User: The target is the (S)-ureidoglycine aminohydrolase cupin domain-containing protein from Microbacteriaceae.

Target sequence: MSELLPAGTNAAVRATETGIELEAVPTADVVAGDPRQGIAELGTIGDCEAGIWELREGTTTDTEVDELFVVLSGGATIELLDGPGVEAGTVFEVAAGDVMRLVAGTRTKWTVPDHIRKVYLSEQ

Starting minibinder: DFLARVRNAADFERLFELLAEKSARLAARYERRFERFRARNPGLSLEEVQRAFVRKHYRYLRAILQ

Here is the predicted structure of the unmutated complex.
């Protein structure tokens, strides 16, 4: 995969319209539905990487890395299941314009009613 | 501490098995991170670059695998 905004360039992309090739979420991570996901890589800044991610309708689980993200479109319900300092059952509902932090090692369940597209910055 | 003892390709393969048990998508993310890291370190042997990668990501990998 190539970076859309490689380090050392002055450039811009319209992240809400960037084409993303979607693939099925691996069955081990699927709770319900037939969700599909994909990433478009933006580039790196310092020790972080940035990208655009989309997840389609369904319910999935994941183990998170340290990350900040902003939702560009759609939304999700994100339940915290386990992890450092986690109160199990804590729920966030995120939609376009919301910013959220995910802490490395947190187990999450994402319920997506239609889609969610986000820009993220994570430690690499 | 398994991470402190990663020495060779078999240990590194075991690391990715553990990541995949946490999440298949997590394992795929770290494979991509490793590919970039290796491309930026062409003078290192495979095992040298694997050990360097684990050292660079140690704190996050430990948090994930606990």
């Amino acid at each position: 995969m190539s970076e859309l905004l490689p380090a050392g360039t002055n450039a811009a992309v319209r992240a809400t319209e960037t084409g993303i090739e979607l693939e099925a979420v691996p069955t081990a991570d699927v709770v319900a539905g037939d969700p599909r996901q994909g990433i478009a890589e933006l580039g790196t800044i310092g020790d972080c990487e940035a990208g655009i991610w989309e997840l389609r309708e369904g319910t999935t689980t994941d183990t998170e890395v340290d990350e900040l993200f902003v939702v560009l479109s759609g939304g999700a319900t994100i339940e915290l299941l386990d992890g450092p300092g986690v109160e199990a059952g804590t729920v966030f509902e995120v939609a376009a314009g919301d910013v959220m932090r995910l802490v490395a090692g947190t187990r999450t369940k994402w319920t997506v009613p239609d889609h969610i597209r986000k820009v993220y910055l994570s430690e690499q | 501490d398994f991470l402190a003892r990663v020495r060779n390709a078999a240990d590194f393969e075991r690391l990715f098995e553990l990541l995949a048990e946490k999440s298949a998508r997590l394992a795929a993310r770290y494979e991509r991170r490793f590919e970039r890291f290796r491309a930026r370190n062409p003078g290192l042997s495979l095992e040298e670059v694997q050990r360097a990668f684990v050292r660079k990501h140690y704190r996050y990998l430990r948090a994930i695998l606990q």

Expert: All structures and outcomes here are computed predictions, untested by experiment.

User: What does H57Q do in the binder's third helix?

Expert: It is predicted to make no real difference. The binder cannot be placed reliably on the target with either residue, so there are no contacts to compare, and the starting design remains the current lead.

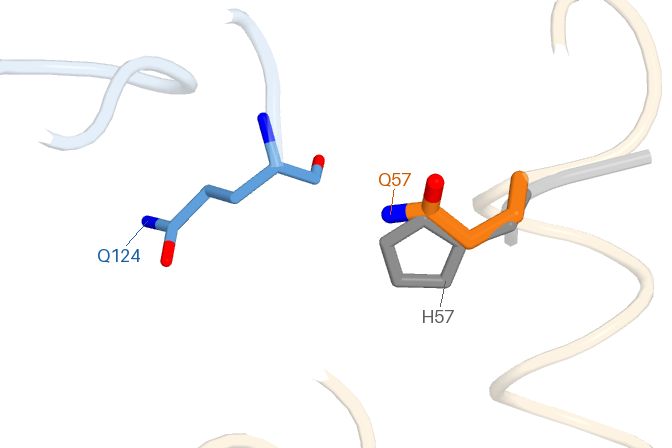
H57Q near target Q124, with the old side chain gray, the new one orange and target residues blue. Throughout, dashed lines are the polar contacts of just the one model drawn; the text follows the consensus of the predictions, so the two can differ.

User: What about N8T, in a loop, together with Y60Q in the third helix?

Expert: The pair is predicted to strengthen binding greatly and becomes the current lead. The binder now has a well-defined position, where Q60 hydrogen-bonds to the backbone of target D66 and E123 and rests against both and A104. T8 makes no consistent contact. That suggests Q60 matters more, though this variant cannot separate the two.

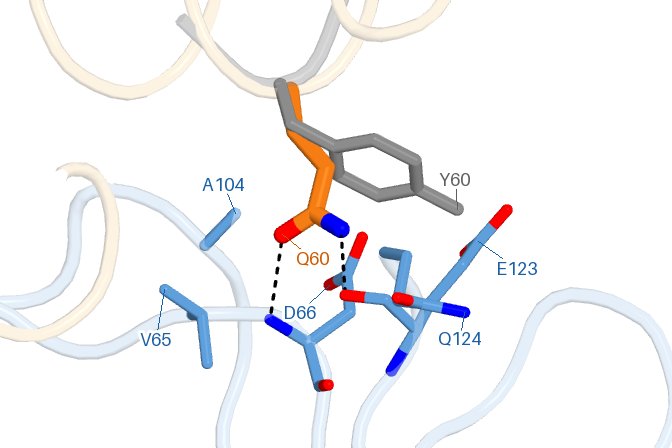
Y60Q with target V65, D66, A104, E123 and Q124.

User: And R29E, in the second helix?

Expert: It comes out far behind in the prediction. Binder R29 forms salt bridges with target E49 and E67, hydrogen-bonds to S122 and lies against V65. Glutamate gives these up and brings a negative charge near E49, so repulsion probably replaces attraction.

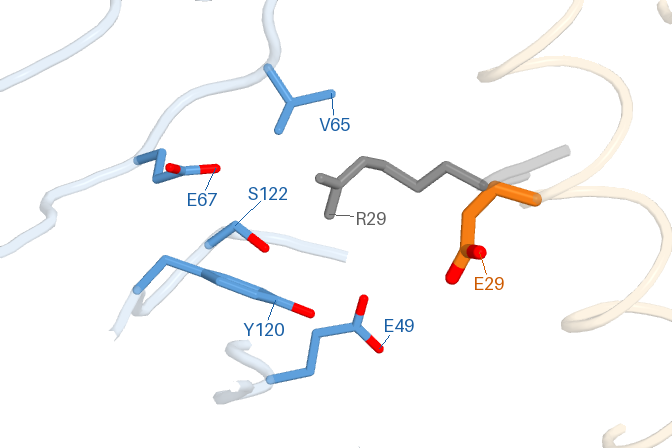
R29E with target E49, V65, E67, Y120 and S122.

User: How does L26R fare in that helix?

Expert: The predicted effect is strongly negative. Binder L26 sits against target T63. Arginine adds salt bridges to target D62 and E64 and a hydrogen bond to T63's backbone, but binder K22 loses its packing on T63, and binder R29 loses target V65 and E67. The new bonds apparently do not repay the disruption nearby.

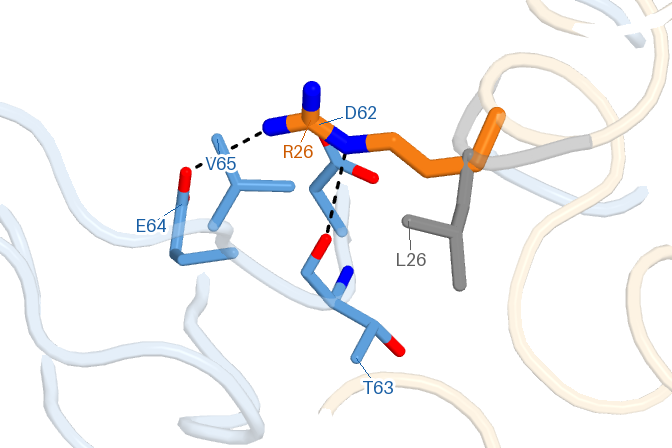
L26R with target D62, T63, E64 and V65.

User: What if A24G, in the second helix, is combined with Q60S?

Expert: Together they are predicted to be harmless, with no gain, so the current lead stays. G24 keeps the backbone hydrogen bond to target D29 but loses alanine's contact with target P26. S60 gives up glutamine's packing and backbone bonds, yet still hydrogen-bonds to target E123, which may be enough here.

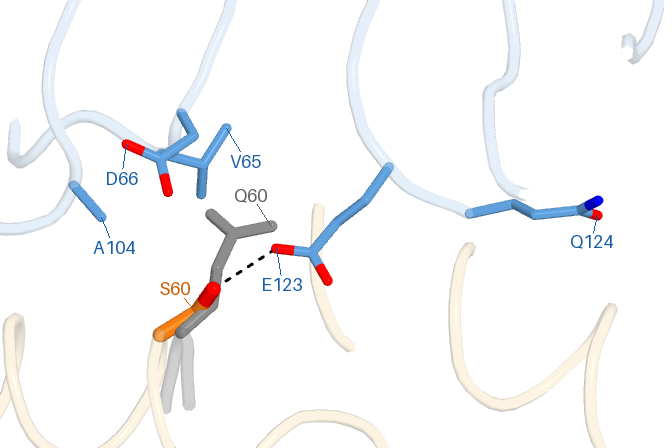
Q60S with target V65, D66, A104, E123 and Q124.

User: What happens with L26A?

Expert: It is predicted to weaken binding sharply. Alanine only grazes target D62 and T63, where leucine packed against T63, and binder R25 loses its salt bridge to target D29. A methyl group seems too small to fill this space.

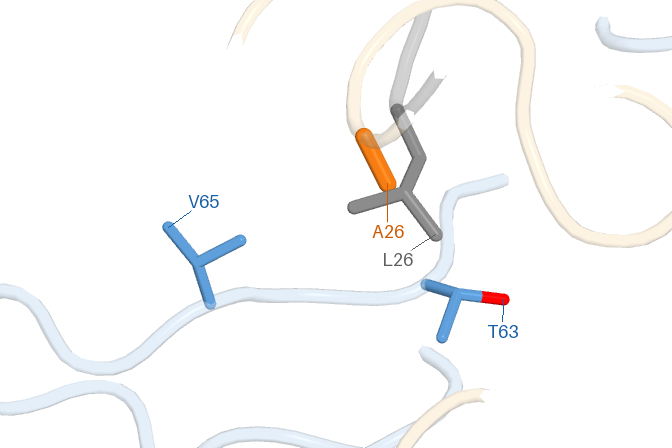
L26A with target T63 and V65.

User: And S23K, in the loop just before the second helix?

Expert: It is predicted to be very harmful. Binder S23 nestles against target D62 and hydrogen-bonds to it, whereas the lysine variant has no reliable placement. Although lysine's charge complements aspartate, its length may not suit such close quarters.

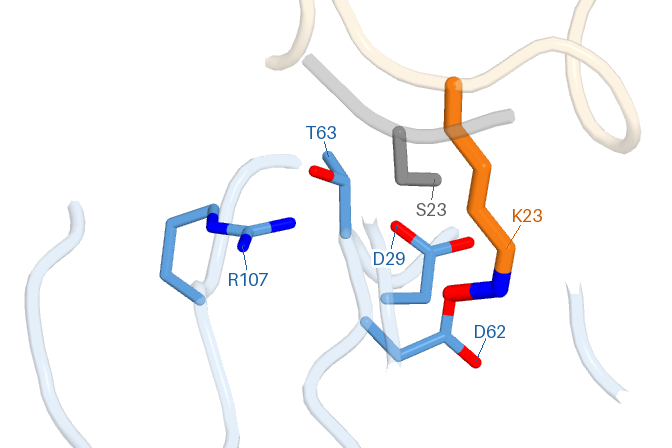
S23K with target D29, D62, T63 and R107.

User: What about S23L?

Expert: This also falls far behind in the prediction, again without a dependable binding position. Leucine cannot supply serine's side-chain hydrogen bond to target D62. Both replacements are larger, suggesting that the site needs a small polar residue.

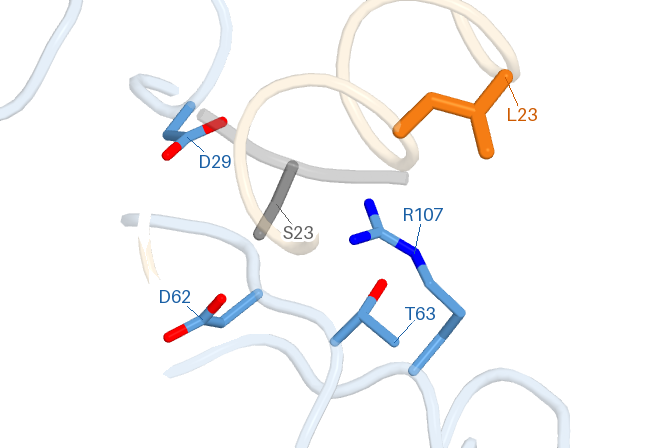
S23L laid onto the earlier design's pose, with target D29, D62, T63 and R107.

User: What does I64W do, near the end of the third helix?

Expert: Predicted binding is much weaker. Binder I64 rests on target A104, a small nonpolar contact. With tryptophan the binder's placement becomes uncertain, perhaps because the large ring does not fit there.

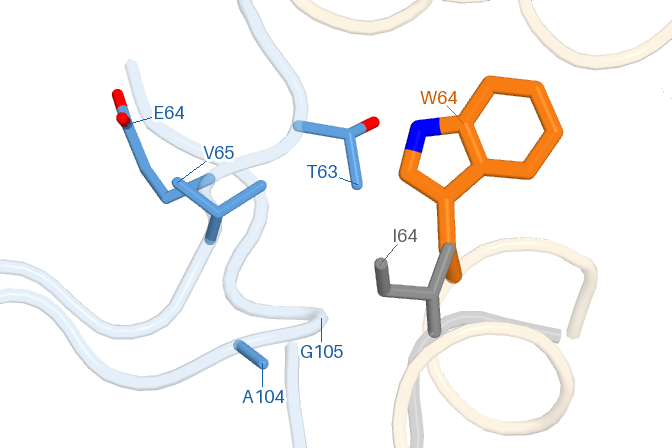
I64W with target T63, E64, V65, A104 and G105.

User: How about Q60Y with I64V?

Expert: The predicted effect is negative and large. V64 still touches target A104. Y60 hydrogen-bonds to target E123 and lies against E123 and Q124, but lacks glutamine's contacts with D66 and A104. Binder R29 also loses both salt bridges. The returning tyrosine is a plausible cause, but valine may contribute.

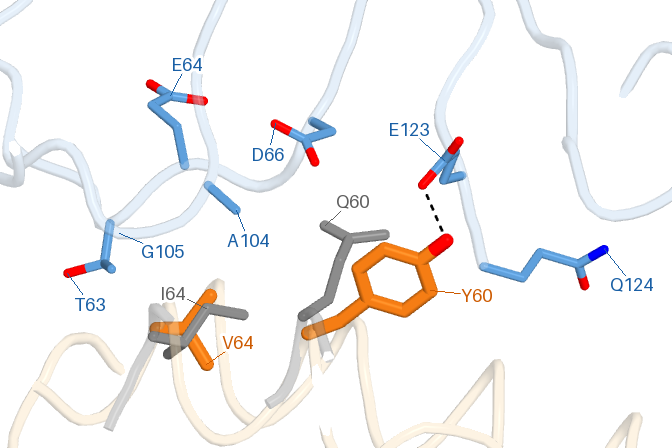
Q60Y and I64V with target T63, E64, D66, A104, G105, E123 and Q124.

User: And A24G alone?

Expert: It is predicted to be harmless, and the current lead is unchanged. Contact with target P26 disappears while the backbone hydrogen bond to target D29 survives. That bond needs no side chain, which probably explains the tolerance.

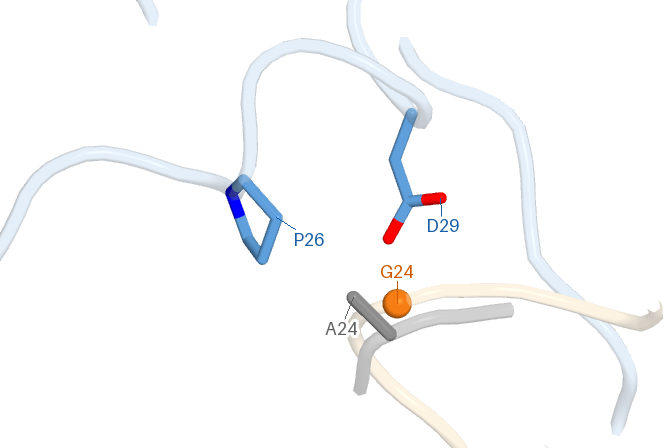
A24G with target P26 and D29.

User: What does Q60N do?

Expert: It is predicted to weaken binding substantially. Asparagine, one carbon shorter, still touches target A104 but loses the hydrogen bonds to the backbone of D66 and E123. Length alone cannot explain this, since the smaller serine was tolerated alongside A24G. Serine's hydrogen bond to E123 may be the difference.

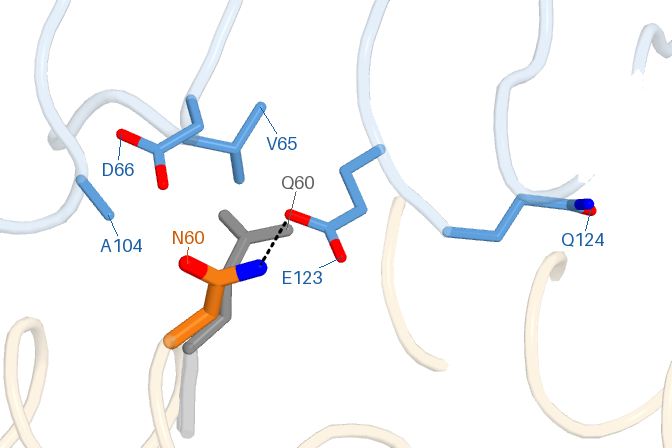
Q60N with target V65, D66, A104, E123 and Q124.

User: What about R25I, early in the second helix?

Expert: It comes out level in the prediction and is not kept. Binder R25 makes salt bridges with target D29 and D62 and hydrogen bonds with Q37, T60 and T61. Isoleucine keeps the backbone bond to D29 and packs against D29, Q37 and D62. Packing seems able to stand in for charge here.

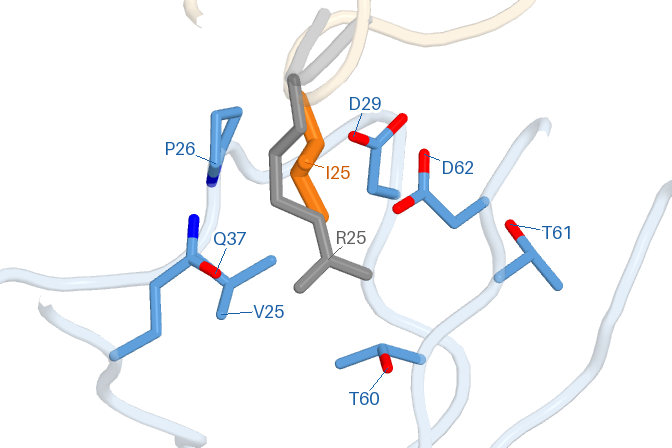
R25I with target V25, P26, D29, Q37, T60, T61 and D62.

User: And R33W, further along that helix?

Expert: It is predicted to be helpful and becomes the current lead. Binder R33 had a salt bridge to target E49, a hydrogen bond to E123's backbone and contact with Q124. Tryptophan hydrogen-bonds to E49 and lies across E49, V65 and Q124, while binder R32 takes over the salt bridge. The ring probably adds packing without leaving E49 unpaired. Meanwhile, binder R25 shifts away from target D29 toward W53 and K118.

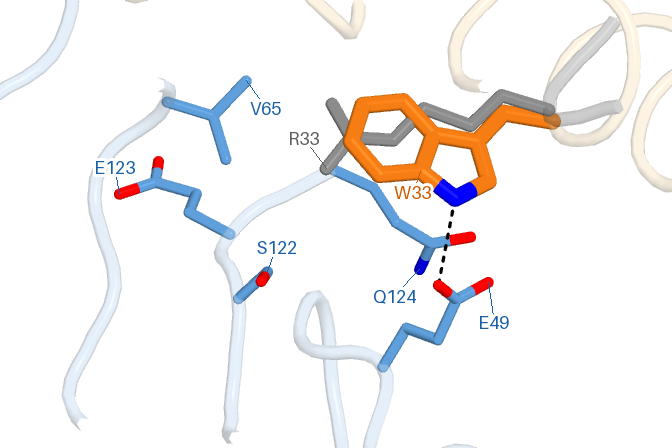
R33W with target E49, V65, S122, E123 and Q124.

User: What happens when R32H is paired with I64E?

Expert: The pair is predicted to be severely harmful, leaving no trustworthy placement. Binder R32 bridged target E41 and E49, which a shorter, mostly neutral histidine is unlikely to do. I64E puts a charge where isoleucine met target A104. Either mutation, or both, could be responsible.

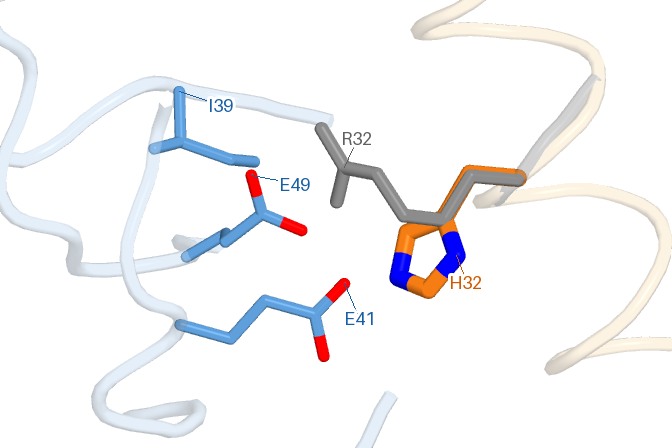
R32H laid onto the earlier design's pose, with target I39, E41 and E49.

User: How does R25M fare?

Expert: It comes out ahead in the prediction and is the new current lead. In the W33 design, binder R25 touched target W53 and paired with D62, but sat near the like-charged K118. Methionine packs against target V25, P26, D29, Q37 and D62 and restores the backbone bond to D29. Its flexible, uncharged chain probably fits this surface while avoiding repulsion. Isoleucine was only neutral, though in a different lead.

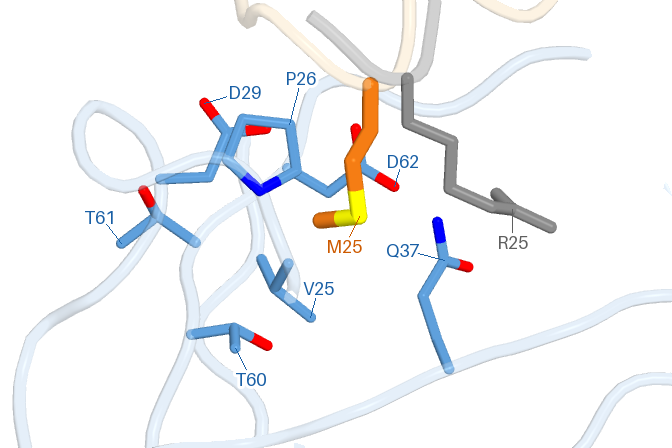
R25M with target V25, P26, D29, Q37, T60, T61 and D62.

User: And L26F?

Expert: The predicted effect is strongly negative. Phenylalanine keeps leucine's contact with target T63 and adds V65, but binder S23 loses its hydrogen bond to T63's backbone, and binder R29 its salt bridge to target E67. The ring may push its neighbors out of position.

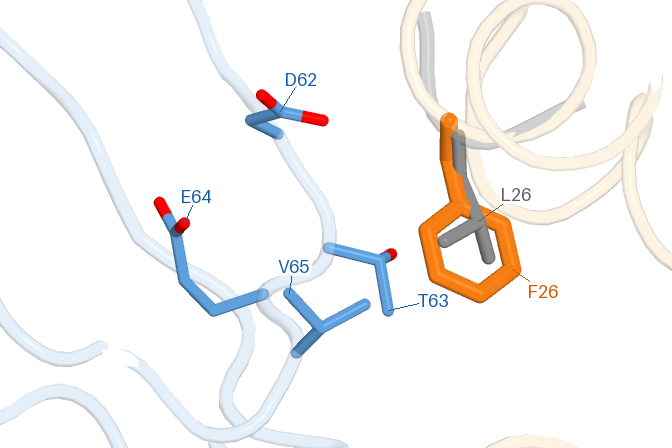
L26F with target D62, T63, E64 and V65.

User: Which design is best overall?

Expert: The one carrying N8T, R25M, R33W and Y60Q, which is predicted to bind far better than the start, with a confidently modelled interface.

Its sequence: DFLARVRTAADFERLFELLAEKSAMLAARYERWFERFRARNPGLSLEEVQRAFVRKHYRQLRAILQ

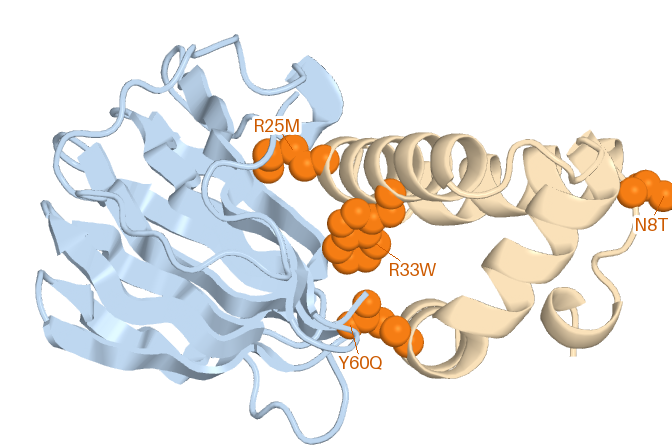
The whole final complex, with the target pale blue, the binder pale orange and side chains that differ from the start as orange spheres.

User: What does this target want from a binder?

Expert: The predictions favor positive charges facing its acidic surface, above all binder R29 at target E67. Binder R32, R36, R40, K56 and R59 also form salt bridges, though none was changed alone. Packing is favored from methionine at binder position 25, beside target V25 and P26, and tryptophan at 33, across target E49, V65 and Q124.

Elsewhere they favor a close fit: a small polar S23 at target D62, a medium-sized nonpolar L26 on target T63, and I64 on target A104. Binder position 60 suits glutamine bonding to the backbone of target D66 and E123, with serine apparently tolerated, while 24 accepts alanine or glycine.

They argue against negative charge at 29, long or bulky residues at 23, tryptophan at 64, asparagine and possibly tyrosine at 60, and shrinking or enlarging L26, even when a larger residue makes extra contacts.